# Side-chain changes in a minibinder against an ArsR family regulator

The target, an ArsR family transcriptional regulator from Thermodesulfobacteriota, is represented by this sequence: MKQQKDRCDCRIIHDDEVQEARLRALDDLVTEDLCQTFKALGDISRLKILWALEHQEMCVCDLAALLEITESAVSHQLRLLRTLRLVKNRRAGTILYYCLADDHVSQLVRIALEHIEEYGVRNNNSNKGKILKI

The starting design is a 91-residue minibinder: PPPPRPTMVEIARDRAYDLLDRADGGDEDVLDEVVERALEEGAEELAGRFPTEEGRREAYHILWRVMLEVLMEAADDDDDDDDDDAAHHHQ

Modelled complex:
């Protein structure tokens, strides 16, 4: 077991705190599902789709026009997003309209955006306060 | 010579590719049902390897994760093709 070392960059493991963290840890399968959700969100085209659907329902053709890509490419994005329950569809006549699956998906995107705007992550070197760009 | 038996990952990838082929054929209305059926059928095929309820649940999660990886690869490849070609196709 690694313990304190005086002459090295010794690290102290606080066993009690580690055990408490283990008791609160997410189940491994839940953690994997959460990871897949964030992997899906880590894509520019999928974020553009989710943002568009935040404001309105849209069909595949309109999403393809918005993104300036093929309907096939949009359909592949939507398949992944539906499988992960990030979007859902409804039928109106012969047209399938897509929207965000629920308000949690909307909140997830909005919270991430608020974080980026507050801290200015793209252009900052670890600012701790709010950064407002105009 | 007889073909080797498919691995769990190969079964999951084949089912994910079948889903993509069906969706390209216009089966988007039933995508959720097709995904659920494919996962259940794949988990049952692997149930002999995982004879307990816990083992079947793990087989289901392995199939789920591999299917998501295949679907994500398909989504990313189409998106990358469009975006990558922008630099070369500079219109």
């Amino acid at each position: 077991m690694k313990q304190q070392k005086d002459r090295c960059d010794c690290r102290i493991i606080h066993d009690d705190e580690v055990q408490e963290a283990r008791l609160r840890a997410l189940d491994d399968l839940v953690t994997e599902d959460l990871c897949q959700t964030f992997k899906a969100l880590g894509d520019i085209s999928r974020l553009k789709i989710l943002w568009a659907l935040e404001h309105q329902e849209m069909c595949v053709c309109d999403l393809a026009a918005l993104l300036e890509i093929t309907e096939s490419a949009v359909s592949h994005q939507l398949r992944l997003l539906r499988t992960l329950r990030l979007v859902k569809n409804r039928r109106a006549g012969t047209i399938l309209y897509y929207c965000l699956a629920d308000d949690h998906v909307s909140q997830l995107v909005r919270i991430a955006l608020e974080h980026i705007e507050e801290y200015g992550v793209r252009n900052n070197n670890s600012n701790k306060g709010k950064i407002l760009k105009i | 010579p007889p073909p080797p038996r498919p691995t769990m990952v190969e079964i999951a990838r084949d089912r994910a590719y079948d889903l993509l082929d069906r969706a390209d054929g216009g089966d988007e209305d039933v995508l959720d049902e097709v995904v659920e059926r494919a996962l259940e059928e794949g988990a049952e095929e692997l149930a002999g390897r995982f004879p307990t309820e816990e083992g079947r649940r793990e087989a289901y999660h392995i199939l789920w994760r591999v299917m998501l990886e295949v679907l994500m690869e398909a989504a990313d490849d189409d998106d990358d093709d469009d975006d990558d070609d922008a630099a070369h196709h500079h219109q």

The site is largely helical. Target residues A40, L80, T83 and L84 offer a mostly nonpolar surface to binder helix 3, which continues past target H76, Q77 and A73. Target arginines R79, R82 and R91 face acidic residues on binder helices 1 and 2. All structures and effects are computed, not measured, and come from comparing predicted interfaces. Each variant is built on the running best, initially the starting design.

## 1. Position 65

Checked in silico, R to L at position 65 looks like a wash. On helix 3, the arginine only grazes target E32 and Q36, whereas leucine rests against both. Elsewhere, binder D32 loses its salt bridge to target R85. The mutation is not kept.

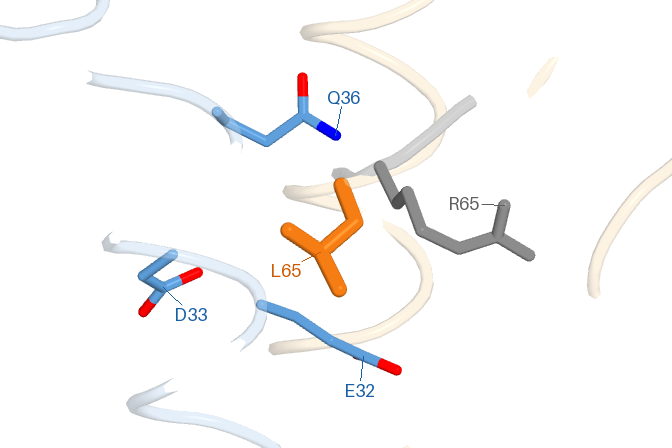
R to L at position 65 beside target E32, D33 and Q36, with the old side chain gray, the new one orange and target residues blue. Dashes in these pictures mark polar contacts in a single prediction; the description keeps to bonds found in a majority of the models.

## 2. Positions 28 and 65

The predicted effect of E to D at position 28 with R to P at position 65 is to weaken binding. Binder E28 starts with a backbone hydrogen bond to target R82, but the variant cannot be placed reliably. Proline may disrupt helix 3, although neither mutation is tested alone.

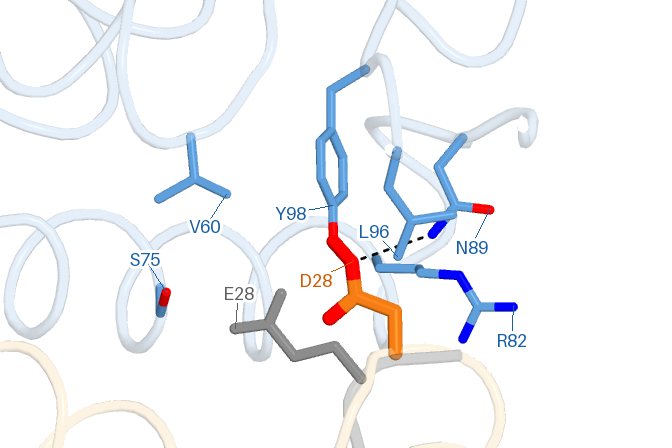
E to D at position 28, with target R82, N89, L96 and Y98.

## 3. Position 23

The variant with A to V at position 23 is expected to keep its affinity. Either side chain on helix 1 lies against target R79, so the extra bulk seems to add little. Alanine stays.

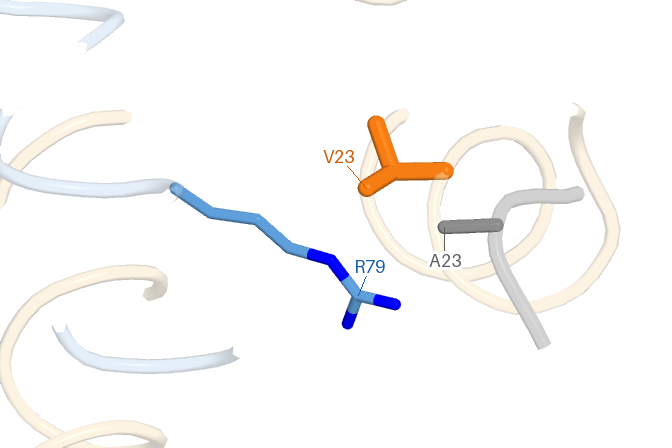
A to V at position 23 beside target R79, with the old binder laid onto the new pose.

## 4. Positions 24 and 29

D to S at position 24 and D to V at position 29 are evaluated together, and the computed call is unfavorable. The aspartates form salt bridges with target R79 and R91, respectively. Removing both charges plausibly costs attraction, though the new arrangement is uncertain.

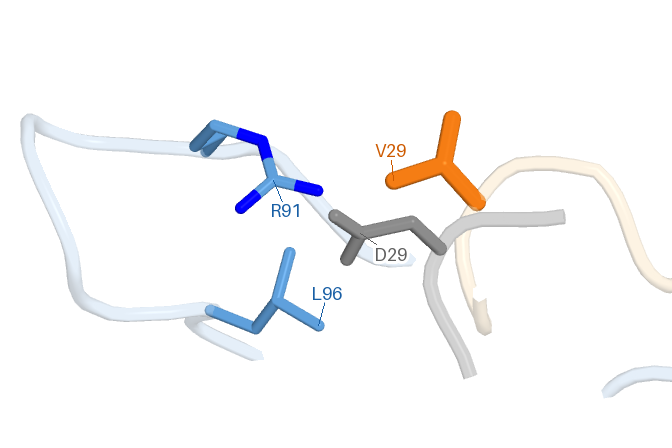
D to V at position 29, with target R91 and L96.

## 5. Positions 32, 74 and 79

After D to Y at position 32, A to N at position 74 and D to N at position 79, the binder is predicted to hold on more loosely than the running best does. Beforehand, binder D32 pairs with target R82 and R85, binder A74 skims target H76, and binder D79 hydrogen-bonds to target S45. No dependable pose emerges to show which change matters.

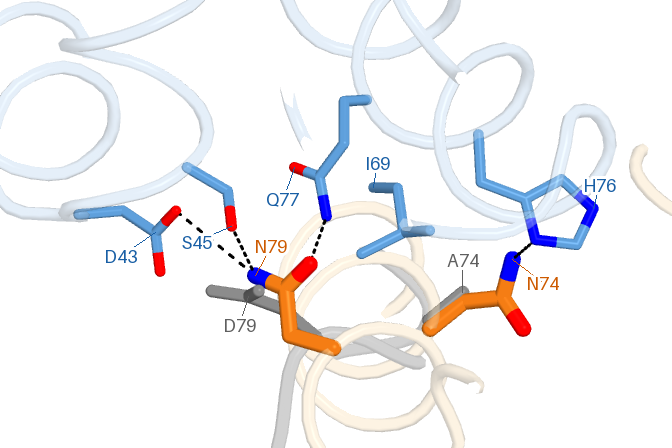
D to N at position 79 and A to N at position 74, with target D43, S45 and H76.

## 6. Positions 28 and 76

E to A at position 28 with D to E at position 76 appears detrimental to modelled binding. Binder D76 forms a salt bridge with target R46 while lying near the like-charged target D43. A longer acid might upset that balance, or removing the acid at position 28 might be responsible; the structure is too uncertain to say.

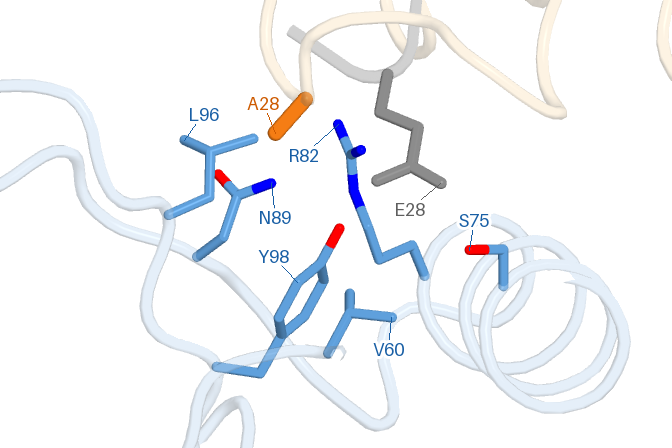
E to A at position 28 near target R82 and L96, with the variant laid onto the earlier design's pose.

## 7. Position 31

The variant with L to F at position 31 gains predicted affinity. On helix 2, leucine touches target R79 and R82, while phenylalanine keeps only R79, whose flat guanidinium group may suit an aromatic ring. Binder E28 exchanges its backbone hydrogen bond to target R82 for a salt bridge, and binder D32 settles against that arginine while releasing target R85. This variant becomes the running best.

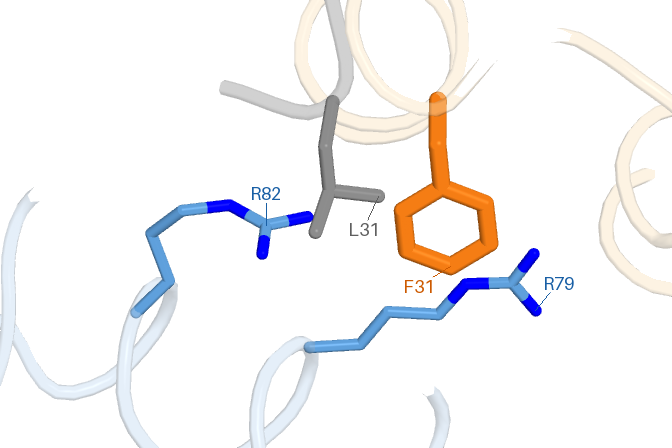
L to F at position 31, with target R79 and R82.

## 8. Position 82

D to S at position 82 receives a neutral call in the predictions. Both residues, far along helix 3, merely brush target T70, so little seems at stake. Aspartate is retained.

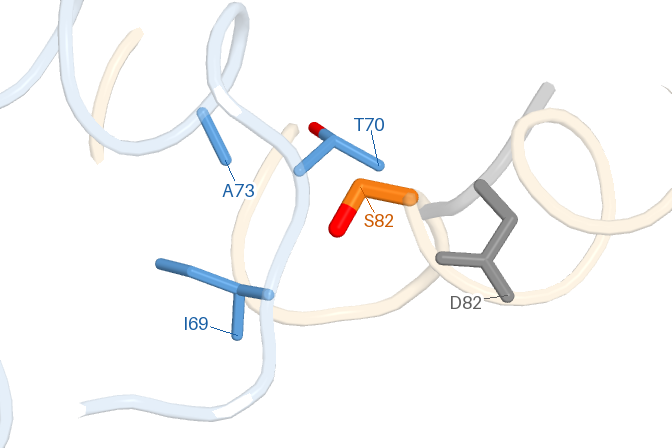
D to S at position 82, with target I69, T70 and A73.

## 9. Positions 75 and 76

After A to K at position 75 and D to H at position 76, the binder is expected to hold on far more loosely than the running best does. Binder A75 sits against target Q77, with a backbone hydrogen bond between them, and lysine may not fit there. Histidine also removes the acid that pairs with target R46. Both explanations are tentative, since the variant has no trustworthy placement.

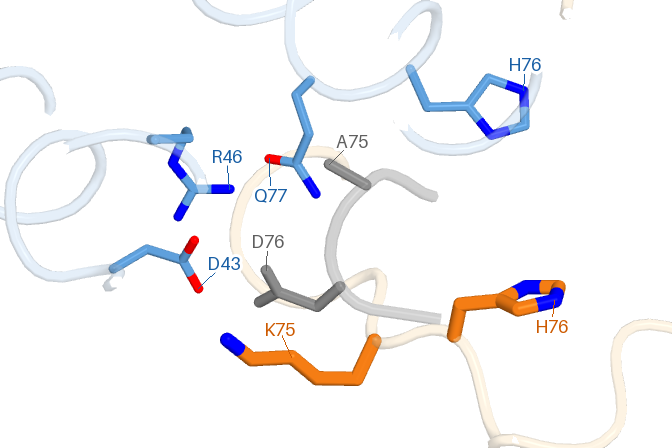
A to K at position 75 and D to H at position 76, laid onto the earlier design's pose, with target D43, R46, H76 and Q77.

## 10. Position 68

L to V at position 68 appears beneficial to predicted binding. Valine keeps leucine's contacts with target Q36 and L84 but gives up T83. Binder R65 now lies against target Q36 and gains a backbone hydrogen bond to it, suggesting that the shorter side chain lets helix 3 seat more closely. The mutation is carried forward.

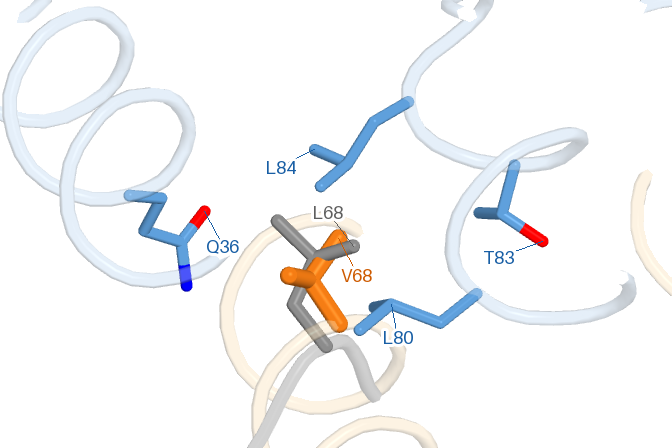
L to V at position 68, with target Q36, L80, T83 and L84.

## 11. Positions 28, 64 and 65

Checked in silico, E to D at position 28, W to F at position 64 and R to L at position 65 together look like a downgrade. The shorter acid keeps its salt bridge to target R79 but loses the one to R82. Leucine forfeits the ion pair that binder R65 by now makes with target E32, while either ring at position 64 meets target T83. The lost charge pairs are plausible causes.

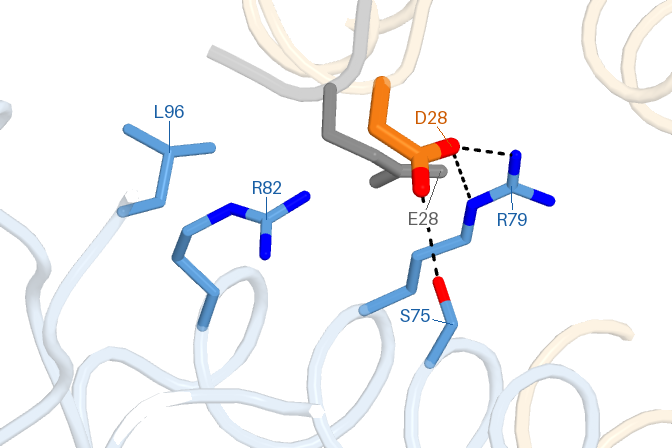
E to D at position 28, with target S75, R79, R82 and L96.

## 12. Positions 78 and 79

The computed effect of D to A at position 78 with D to V at position 79 is to strengthen binding. Alanine stays against target A73 and H76, though the hydrogen bond to H76 goes. Binder D79 has no persistent partner at this stage, and valine lightly touches target S45, I69, A73 and Q77. Binder D82 gains hydrogen bonds to target T70, perhaps because shedding charge lets this stretch of helix approach. Both mutations join the running best.

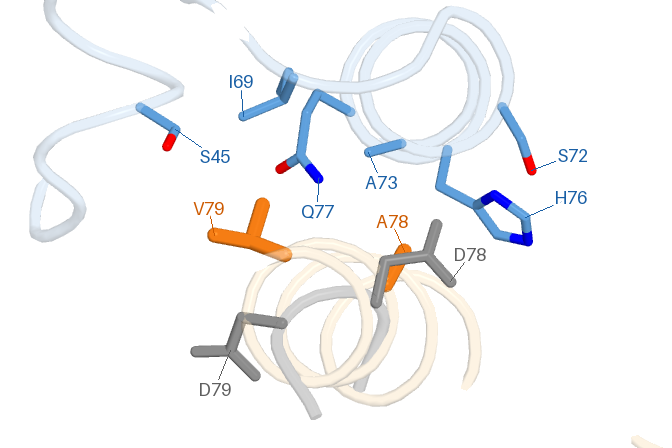
D to A at position 78 and D to V at position 79, with target S45, I69, A73, H76 and Q77.

## 13. Positions 29, 64 and 67

The variant with D to E at position 29, W to F at position 64 and M to F at position 67 gains modelled affinity. Glutamate preserves the salt bridge to target R91 and also reaches target L96. At position 64, phenylalanine meets target T83, whereas tryptophan has shifted to target D33 and L84. Position 67 makes no lasting target contact either way, and binder D24 regains its salt bridge to target R79. The credit cannot be divided, and all three mutations are kept.

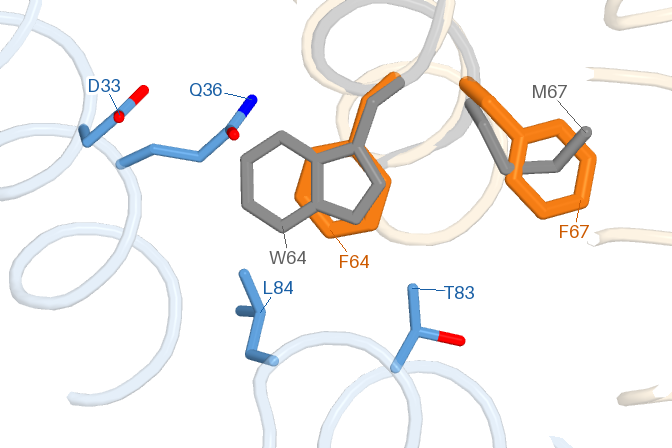
W to F at position 64 and M to F at position 67, with target D33, Q36, T83 and L84.

## 14. Position 82

D to S at position 82 is evaluated in this new background, and the computed call is neutral. Aspartate now hydrogen-bonds to both the side chain and backbone of target T70. Serine retains the backbone bond and adds contact with target I69, which may compensate. The running best is unchanged.

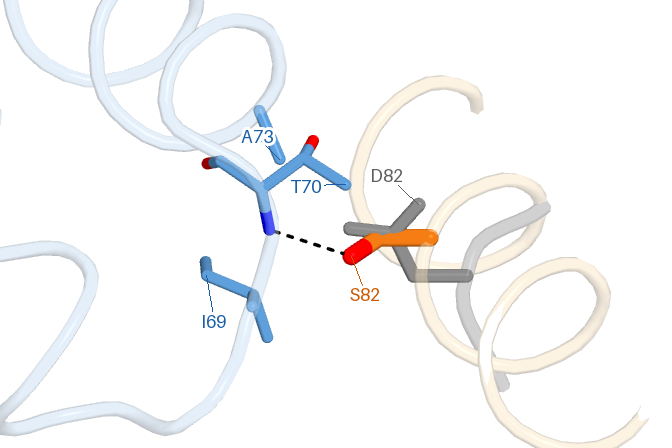
D to S at position 82, with target I69, T70 and A73.

## 15. Position 15

After R to A at position 15, the binder is predicted to hold on about as tightly as the running best does. Neither residue at this helix 1 position consistently engages the target, and a new contact between binder H61 and target D33 brings no evident benefit. Arginine stays.

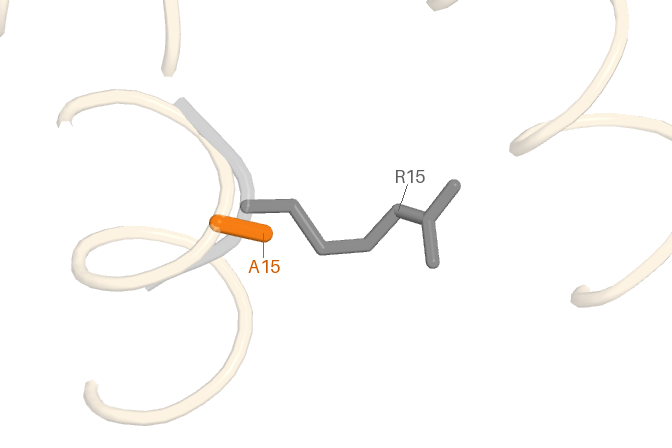
R to A at position 15, with no target residue near enough to draw.

## 16. Positions 43 and 65

A to L at position 43 with R to L at position 65 appears detrimental to computed binding. Binder L65 lies against target E32, D33 and Q36 but lacks arginine's salt bridge to E32. That loss may outweigh a new pairing of binder E69 with target K39. Position 43 stays off the interface, although leucine there could affect the binder's fold.

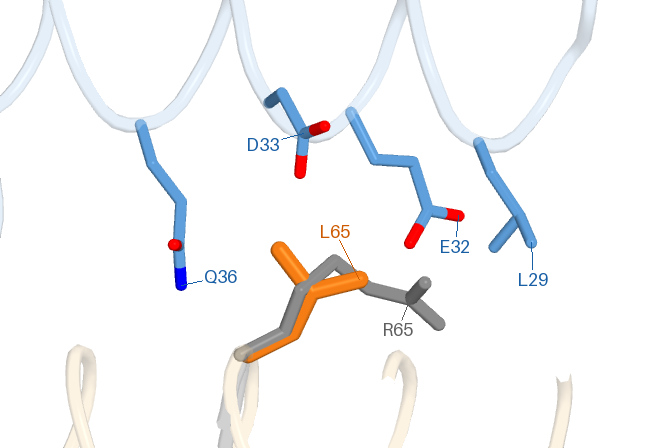
R to L at position 65, with target L29, E32, D33 and Q36.

## 17. Positions 68 and 78

In silico, V to N at position 68 with A to M at position 78 looks like a downgrade. Both positions keep their partners, while asparagine adds a hydrogen bond to target Q36 and methionine reaches target S72. The contacts alone do not explain the result, though burying a polar amide beside target L84 may be costly.

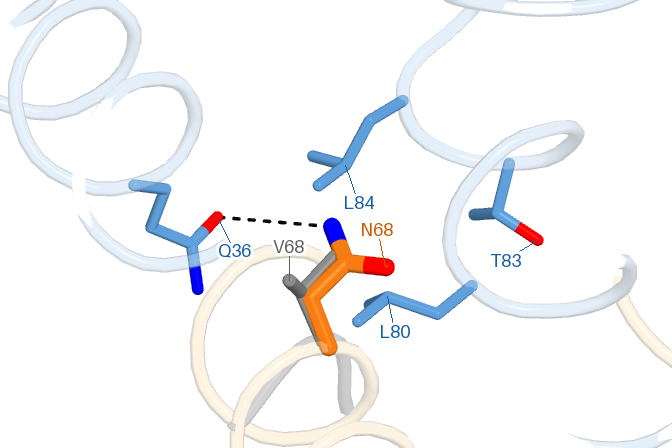
V to N at position 68, with target Q36, L80, T83 and L84.

## 18. Position 26

G to I at position 26 is expected to leave binding as it is. The loop glycine has no regular target partner, and isoleucine only skims target R79, which loses its salt bridge to binder D24. The mutation is not adopted.

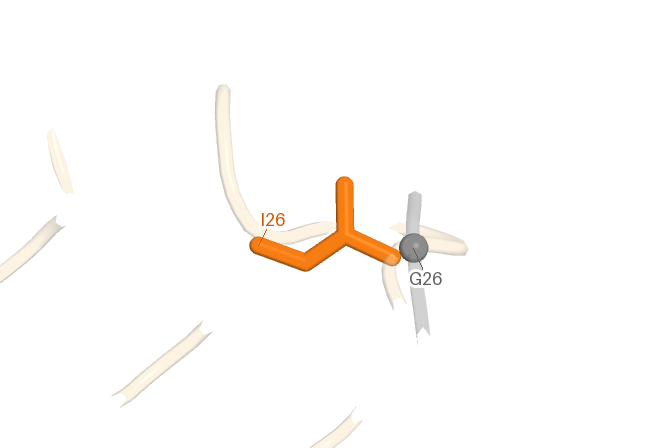
G to I at position 26, with no target residue near enough to draw.

## The resulting design

The overall best is variant 13, whose predicted interface is confident and far better than that of the start. It carries the new residues E29, F31, F64, F67, V68, A78 and V79.

Its sequence is: PPPPRPTMVEIARDRAYDLLDRADGGDEEVFDEVVERALEEGAEELAGRFPTEEGRREAYHILFRVFVEVLMEAADDAVDDDDDDAAHHHQ

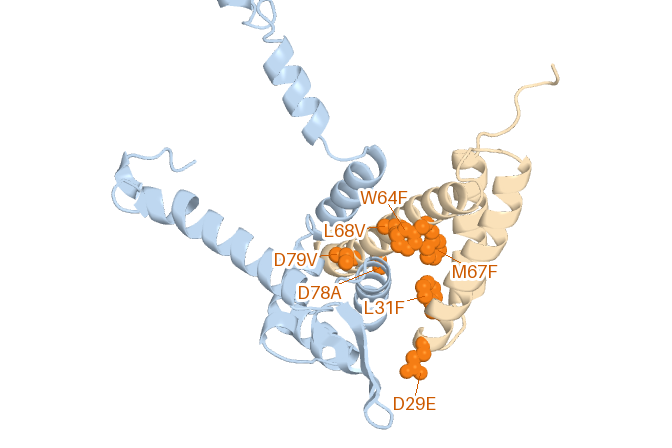
The whole final complex, with the target pale blue, the binder pale orange and side chains that differ from the start as orange spheres.

## What the target asks of a binder

The predictions favor an acidic patch facing target R79, R82 and R91, supplied by binder D24, D27, E28, E29 and D32, with an aromatic ring at position 31 against target R79. Glutamate reaches more partners than aspartate at positions 28 and 29.

Along helix 3, they favor a nonpolar face of binder F64, V68, L71 and M72 over target A40, L80, T83 and L84, with valine preferred to leucine at position 68. Small residues at positions 75 and 78 appear to suit target A73, H76 and Q77. Polar contacts flank this face: binder R65 with target E32, binder D76 with target R46, and aspartate or serine at position 82 with target T70. Uncharged residues at positions 78 and 79 are favored as a pair.

The predictions argue against stripping acids from the arginine-facing patch, shortening binder E28, replacing binder D76, or removing binder R65 once its salt bridge forms. They also caution against proline within helix 3, a polar residue at position 68 and long side chains at positions 75 and 78. Each warning comes from combined mutations, so it is less certain than the individually tested preferences for binder F31 and V68.